Student: The target is thioredoxin: MMAPITGTANIDKVLTEGDVILGFSAPWCGYCRRLRPMVEKLSGEIETPIYGINVDEDEEIAKRYEVETIPTLIYFHEGKPVNRIIGYGNVGYNDLKSFVEKASQ

The starting binder is a nanobody: EVQLVESGGGLVQPGRSLTLSCAASGFLALYPEVGWYRQAPGKQRELVAAIEFGEIEYADSVKGRFTISRDNAKNSIYLQMNSLRPEDTALYYCAAANHQRTLKAYWGQGTQVTVSS

Predicted structure:
Amino acid sequence: MMAPITGTANIDKVLTEGDVILGFSAPWCGYCRRLRPMVEKLSGEIETPIYGINVDEDEEIAKRYEVETIPTLIYFHEGKPVNRIIGYGNVGYNDLKSFVEKASQ
Amino acid sequence: EVQLVESGGGLVQPGRSLTLSCAASGFLALYPEVGWYRQAPGKQRELVAAIEFGEIEYADSVKGRFTISRDNAKNSIYLQMNSLRPEDTALYYCAAANHQRTLKAYWGQGTQVTVSS
């Protein structure tokens, strides 16, 4: 299950607690709404936690990680981004799996 | 940029219809993502209907009763609301975005729809 997170302090804290995935989205984003069921399925199948960030509420974090479009997922290892996927267009569940598998190697 | 102004809200009895309009002050054709959202007291803003790159999405609670449309020549977005119910009572907002150019959506100030007997 993808848990919502907001606030720089909260986000910085989870980035120190092992591998984590941050998903950047917004309520007005149609591609985000369509991708969400696939992200939720992925979340139930992997141990790496996935947190959802609403870019309307956390513009500074989106800017920090150079998120220029949504939906975007970024895999973090030891507080550093190691892989990302831009989830609009023809992105499917298998693309999300590959994104995680490559980052966790 | 675009500025959006909603109109057409009001107090109506259950079962009646309303048409909401959203007039854009900019060039609406530049924004492939448009929609109507609503917020009832004590609740979070939720999707009502959206047109995104020509694809239409409705919330389950309004499907079959509401119809969204856009008219780029008139620089406007519409929501036809039929068979209104008390549960549709909310402040209705229109929004326009182009996530390929910016992460910022443009919102109107809202128009109140109240459905009460």

How does it sit on the target?

Tutor: Every structure and binding outcome here comes from computation rather than experiment. Numbering is sequential along each chain, not by an antibody scheme. The binder's Tyr37, Ala97, His99, Ala105 and Trp107 surround target Trp28. Binder Leu47 rests against target Arg33, which forms salt bridges with Glu52 and Glu57 in the binder's CDR2 loop; Glu52 also pairs with target Arg34. In the binder's CDR3 loop, Gln100 hydrogen-bonds to target Tyr88, and Leu103 lies along target Val67 to Ile70. This design is our first template, the running best against which changes are judged.

Student: How does changing binder glutamate 57 to tyrosine affect affinity?

Tutor: Predicted affinity decreases. Glu57 lay against target Arg33 and paired with its charge, which neutral tyrosine cannot do. That may explain the drop, but the variant has no reliably modelled position.

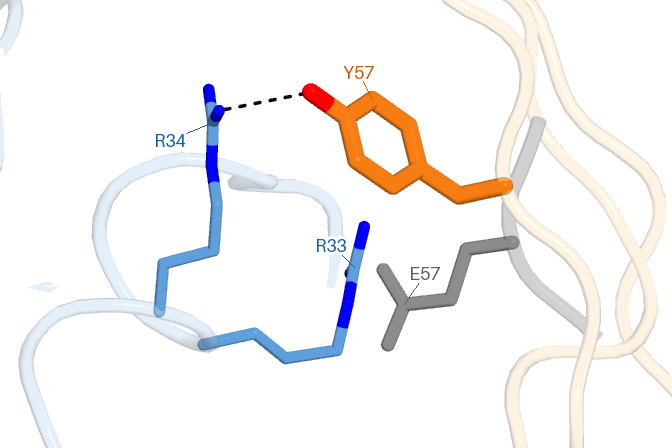
Glutamate 57 to tyrosine, with the old side chain gray, the new one orange, and target Arg33 and Arg34 blue. Only one of the repeated predictions is pictured each time, with dashes for its possible hydrogen bonds; the text counts only contacts that most of the models share.

Student: After changing binder leucine 103 to tyrosine, does it attach better?

Tutor: No, it is predicted to attach less well. Leucine fitted along the target's Val67 to Ile70 loop, where a rigid ring may be awkward. The new complex is too uncertain to show contacts.

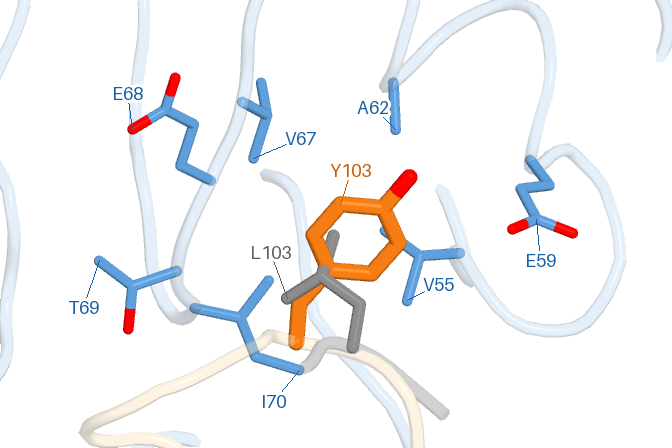
Leucine 103 to tyrosine, with target Val55, Glu59 and Val67 to Ile70.

Student: Say we change that leucine 103 to isoleucine. Gain, loss or no real change?

Tutor: No real change is predicted. Isoleucine, equally sized and nonpolar, keeps target Glu68, Thr69 and Ile70 as neighbours and trades Val67 for Val55. The template keeps leucine.

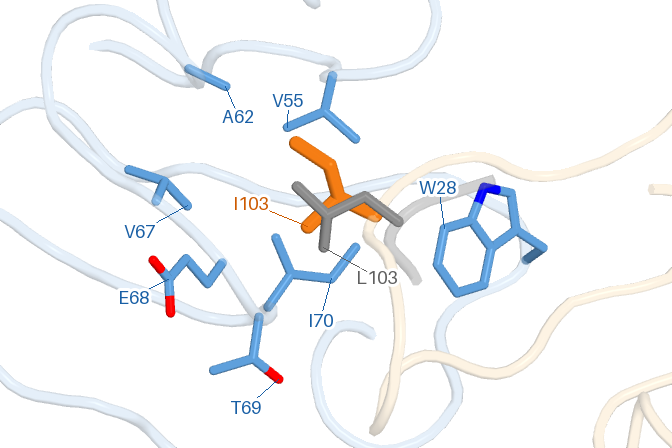
Leucine 103 to isoleucine, with target Val55 and Val67 to Ile70.

Student: What does binder leucine 103 to histidine do to affinity?

Tutor: Computed affinity falls. A polar ring may be a poor substitute for leucine against the target loop, though this variant cannot be placed with enough certainty to tell.

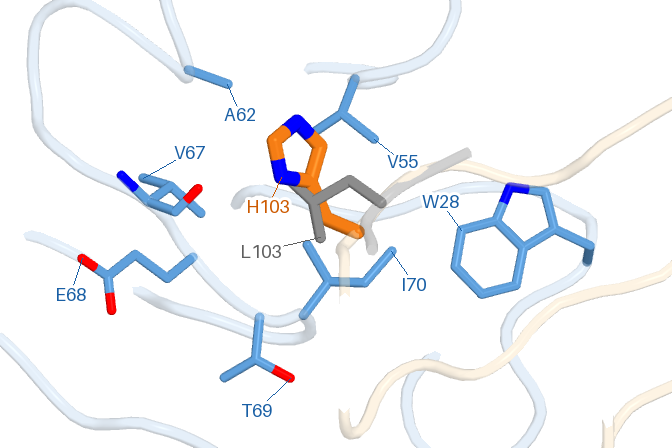
Leucine 103 to histidine, with target Trp28 and Val67 to Ile70.

Student: Does the binder hold on better with its glutamine 100 changed to methionine?

Tutor: No, about as before in the prediction. The hydrogen bond to target Tyr88 disappears and methionine finds no lasting partner, suggesting that the bond contributes little here. The starting design remains the template.

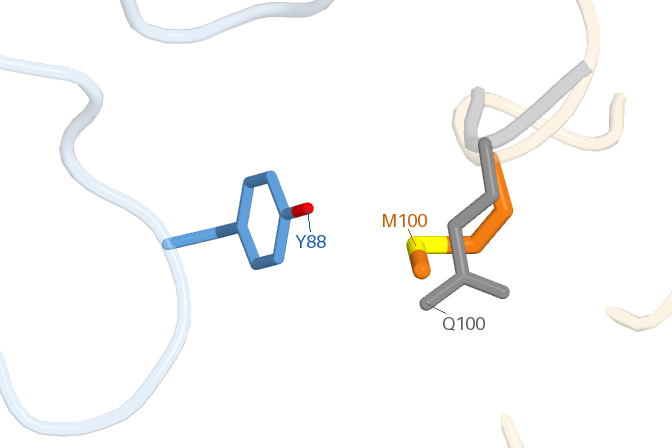
Glutamine 100 to methionine, with target Tyr88.

Student: Suppose we change binder histidine 99 to serine. Gain, loss or neither?

Tutor: A large predicted gain. Histidine touched target Trp28 and Tyr31 and made a backbone hydrogen bond to Thr69. Serine stays against Trp28, and its backbone now bonds to that of target Ile70, while binder Leu103 also reaches target Val55. The smaller side chain probably lets CDR3 settle closer. Ser99 enters the template.

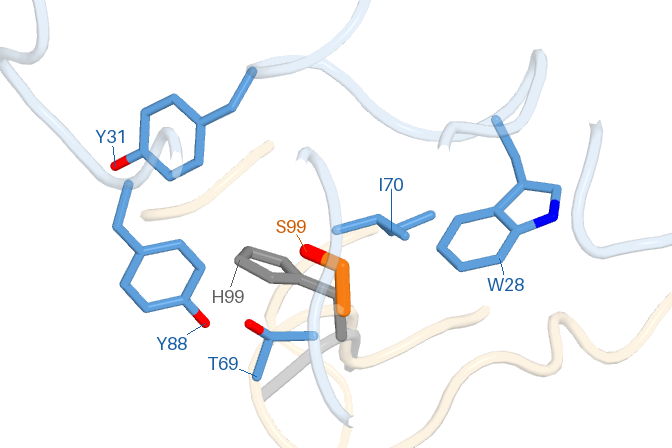
Histidine 99 to serine, with target Trp28, Tyr31, Thr69 and Ile70.

Student: Evaluate the effect of binder phenylalanine 53 to aspartate.

Tutor: Predicted affinity increases. In the template, this CDR2 phenylalanine leans on target Tyr31; aspartate hydrogen-bonds to it instead. Binder Glu33 now meets Tyr31 too, and binder Ser99 adds packing and another hydrogen bond with target Ile70. The benefit may be spread across these contacts. Asp53 is carried forward.

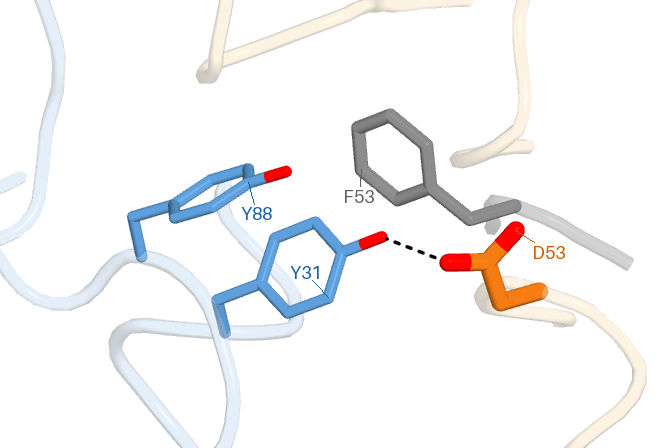
Phenylalanine 53 to aspartate, with target Tyr31 and Tyr88.

Student: Is attachment better after binder leucine 103 to methionine?

Tutor: No, it is modelled as about the same. Flexible, nonpolar methionine keeps all of leucine's partners and adds target Ala62, apparently to little effect. Leucine stays.

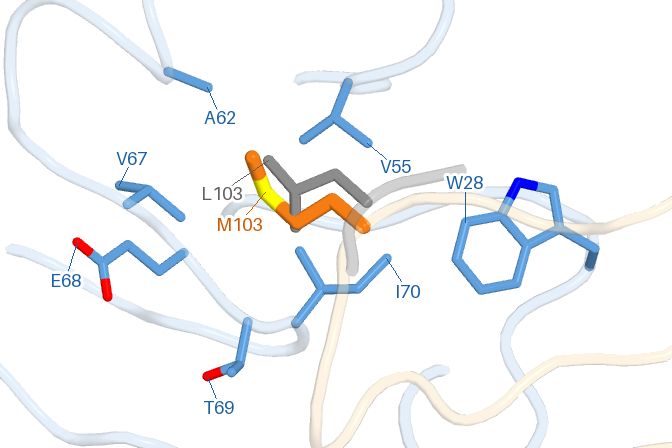
Leucine 103 to methionine, with target Val55, Ala62 and Val67 to Ile70.

Student: Say we change binder alanine 105 to leucine. Which way does binding go?

Tutor: A large loss is predicted. Both residues touch target Trp28, but with leucine, binder Trp107 loses that ring and binder Tyr37 loses a hydrogen bond the template makes to target Arg33. The extra bulk seems to wedge the framework away.

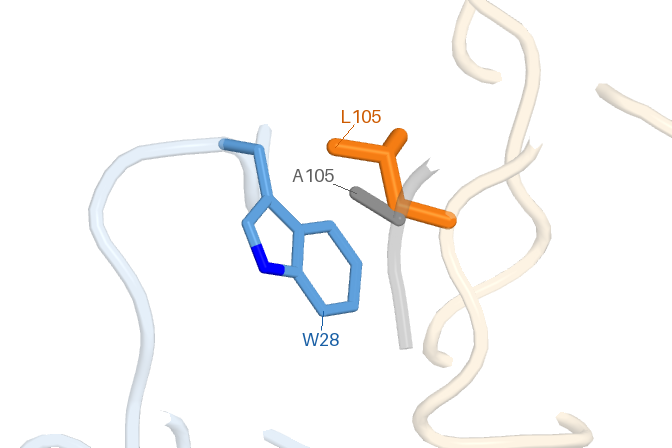
Alanine 105 to leucine, with target Trp28.

Student: How does affinity respond to binder glutamate 52 to glutamine?

Tutor: There is no discernible computed effect. The salt bridges to target Arg33 and Arg34 vanish, but the neutral amide lies against target Gly30 and Tyr31 and hydrogen-bonds to their backbone, which may compensate. The template is unchanged.

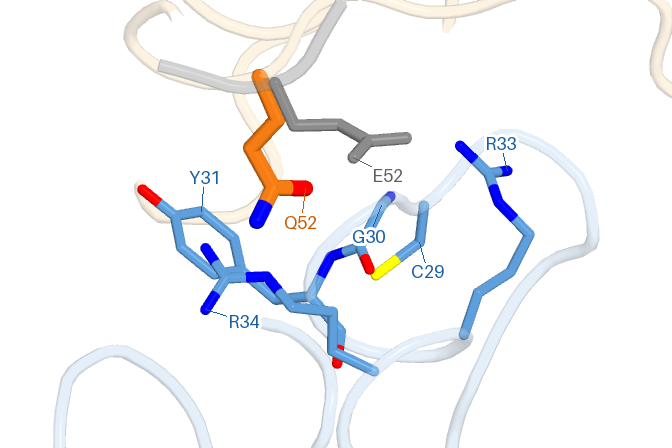
Glutamate 52 to glutamine, with target Gly30, Tyr31, Arg33 and Arg34.

Student: Does changing glutamate 33 to arginine, in the binder's CDR1, make it attach better?

Tutor: No, it is expected to attach far less well. Glutamate rested on target Tyr31. Arginine reaches target Gly30 and the Trp28 backbone, but brings its positive charge near target Arg33, which loses its contacts with binder Tyr37 and Leu47. Repulsion plausibly contributes, despite new contacts elsewhere.

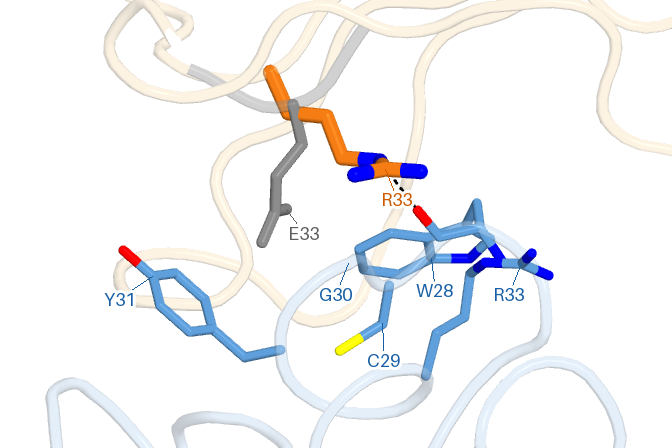
Glutamate 33 to arginine, with target Trp28, Gly30, Tyr31 and Arg33.

Student: Take binder leucine 103 to tyrosine again, on the present template. Gain, loss or neither?

Tutor: A large loss, by the prediction. Tyrosine gives up target Thr69, reaches Ala62, and hydrogen-bonds to Glu59 and the Glu68 backbone. Meanwhile binder Tyr37 loses its bond to target Arg33, so accommodating the ring may shift the whole binder.

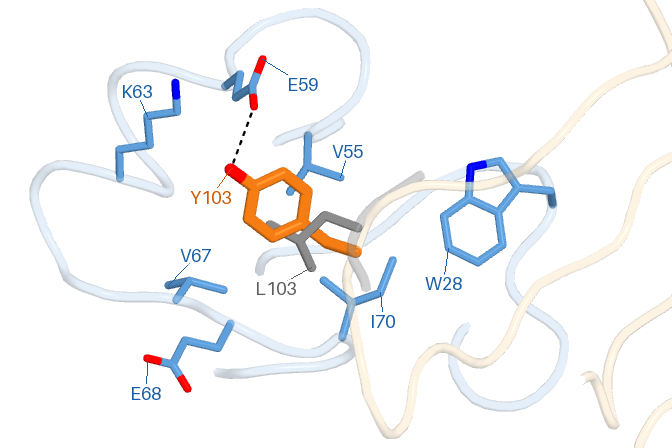
Leucine 103 to tyrosine, with target Val55, Glu59, Lys63 and Glu68.

Student: What is the effect on affinity of binder glutamate 33 to isoleucine?

Tutor: Predicted affinity drops sharply. Isoleucine touches target Trp28 instead of Tyr31. Binder Tyr37 loses its bond to target Arg33, and binder Glu52 loses target Gly30 and Arg34. Since a neutral replacement also does badly, repulsion cannot be the whole story; glutamate itself seems to support the surrounding polar contacts.

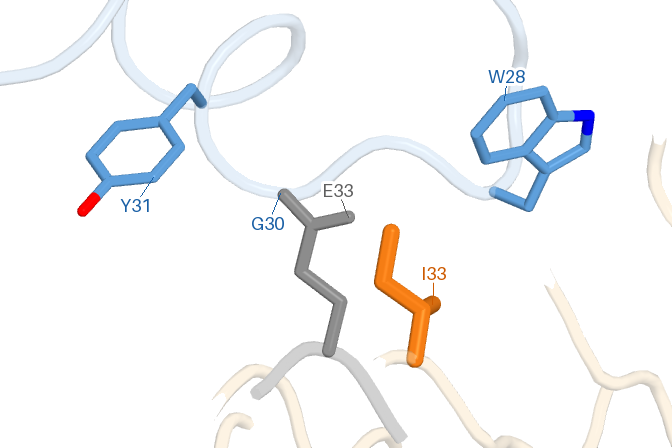
Glutamate 33 to isoleucine, with target Trp28, Gly30 and Tyr31.

Student: With binder glutamate 52 changed to tyrosine, is attachment better than before?

Tutor: Yes, it is predicted to attach better. Tyrosine gives up the salt bridges to target Arg33 and Arg34, lies against Gly30 and Tyr31, and hydrogen-bonds to the Gly30 backbone. Binder Asp53 swaps its hydrogen bond to Tyr31 for a salt bridge with Arg34. Glutamine touched the same residues without a gain, so the broader ring or Asp53's new pairing may make the difference. Tyr52 joins the template.

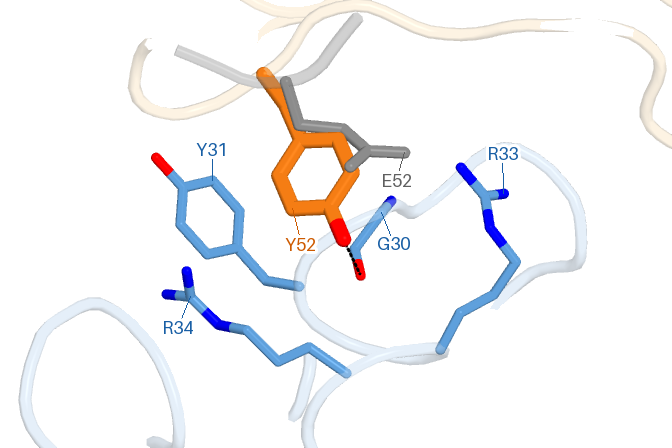
Glutamate 52 to tyrosine, with target Gly30, Tyr31, Arg33 and Arg34.

Student: Suppose this round changes binder leucine 103 to tryptophan. Gain, loss or no real change?

Tutor: A predicted loss. Tryptophan leaves target Thr69, extends to Glu59, Ala62 and Lys63, and bonds to the Val67 backbone. These contacts do not explain the drop, though it matches the other rings tried here.

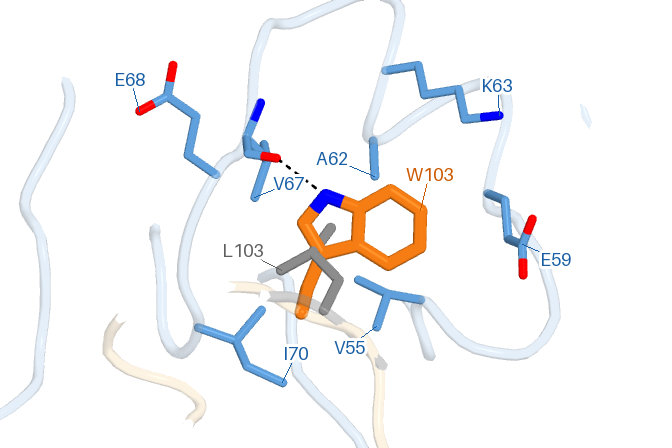
Leucine 103 to tryptophan, with target Glu59, Ala62, Lys63 and Val67.

Student: Evaluate changing binder serine 99 back to histidine.

Tutor: Modelled affinity decreases. Histidine touches target Tyr31 and Tyr88 as well as Trp28, but exchanges the hydrogen bonds with Ile70 for one to Thr69. Binder Glu33 also loses Tyr31. This supports the idea that pairing with the Ile70 backbone matters.

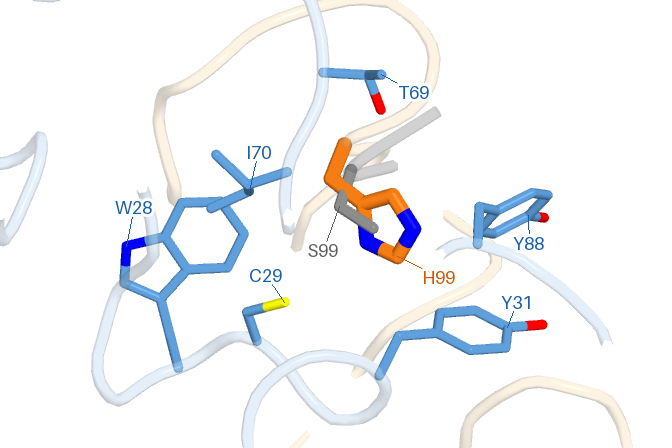
Serine 99 to histidine, with target Trp28, Tyr31, Thr69, Ile70 and Tyr88.

Student: Does binder serine 99 to proline improve attachment?

Tutor: No, it is expected to stay about the same. Proline keeps the contact with target Trp28 and the backbone pairing with Ile70, though serine's other Ile70 contacts go and nearby polar bonds rearrange. Compactness may matter more than the hydroxyl. The template keeps serine.

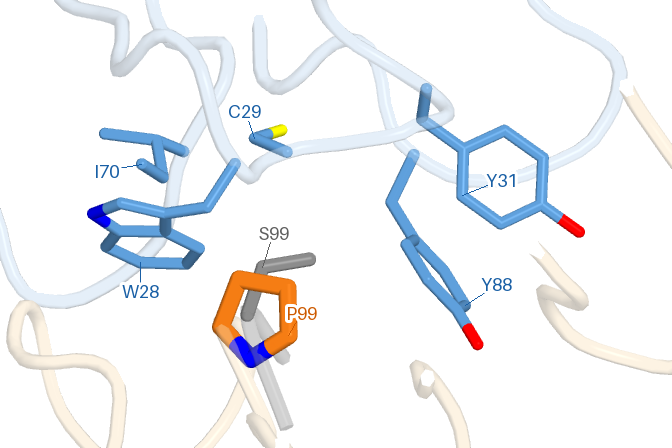
Serine 99 to proline, with target Trp28, Tyr31, Ile70 and Tyr88.

Student: Say we change binder glutamate 57 to lysine. Gain, loss or neither?

Tutor: A computed loss. The salt bridge to target Arg33 goes, and positively charged lysine finds no stable partner. Binder Tyr37 and Tyr52 lose contacts too. Together with the tyrosine result at 57, this suggests that Arg33 favors an acidic neighbour here.

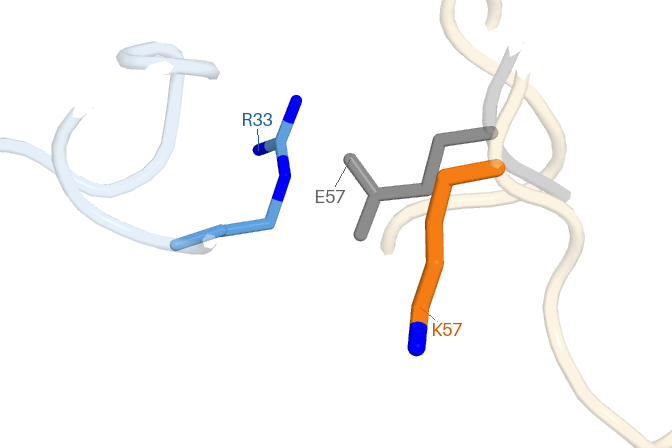
Glutamate 57 to lysine, with target Arg33.

Student: How does binder leucine 103 to alanine affect affinity?

Tutor: No discernible effect is predicted. Alanine loses target Val55 and Val67, but still touches Thr69 and Ile70 and forms a backbone hydrogen bond with Glu68. Leucine's bulk appears dispensable, although the template retains it.

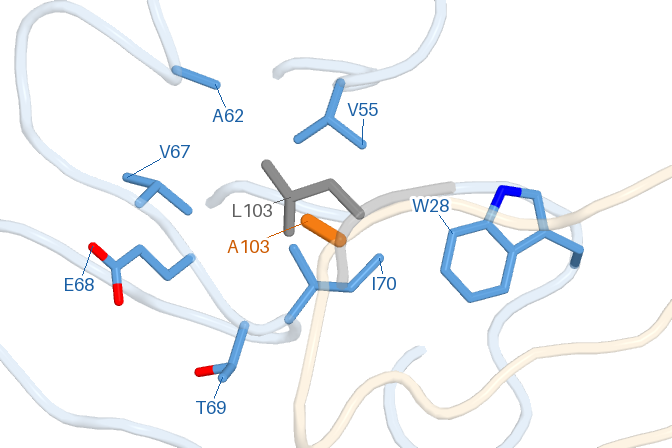
Leucine 103 to alanine, with target Val55 and Val67 to Ile70.

Student: Which design ranks best overall?

Tutor: The one combining histidine 99 to serine, phenylalanine 53 to aspartate and glutamate 52 to tyrosine. It is predicted to bind far better than the start, and its interface is modelled with confidence.

Its sequence is: EVQLVESGGGLVQPGRSLTLSCAASGFLALYPEVGWYRQAPGKQRELVAAIYDGEIEYADSVKGRFTISRDNAKNSIYLQMNSLRPEDTALYYCAAANSQRTLKAYWGQGTQVTVSS

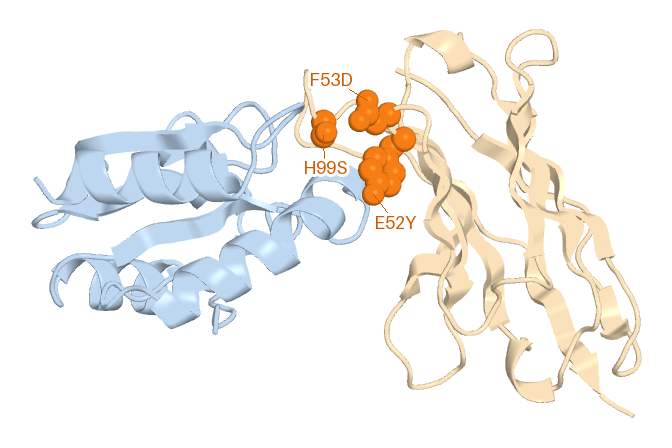
The whole final complex, with the target pale blue, the binder pale orange, and the changed side chains Tyr52, Asp53 and Ser99 as orange spheres.

Student: So what does this target want from a binder?

Tutor: The predictions favor enclosing target Trp28 with the binder's aromatic Tyr37 and Trp107 and its small Ala97 and Ala105. At binder position 99, they favor a compact residue, serine or proline, whose backbone can pair with target Ile70.

Along the target helix bearing Gly30, Tyr31, Arg33 and Arg34, they favor a tyrosine at binder position 52, set among acidic side chains: Glu33 against Tyr31, Asp53 paired with Arg34, and Glu57 paired with Arg33. Binder position 103 accepts leucine, isoleucine, methionine or alanine, and position 100 tolerates methionine, at least in the starting design.

On the binder, the predictions argue against aromatic rings at 103, histidine at 99, leucine's bulk at 105, and replacing the glutamates at 33 or 57. A side chain that touches more of the target can still lower predicted affinity, so check what its neighbours lose.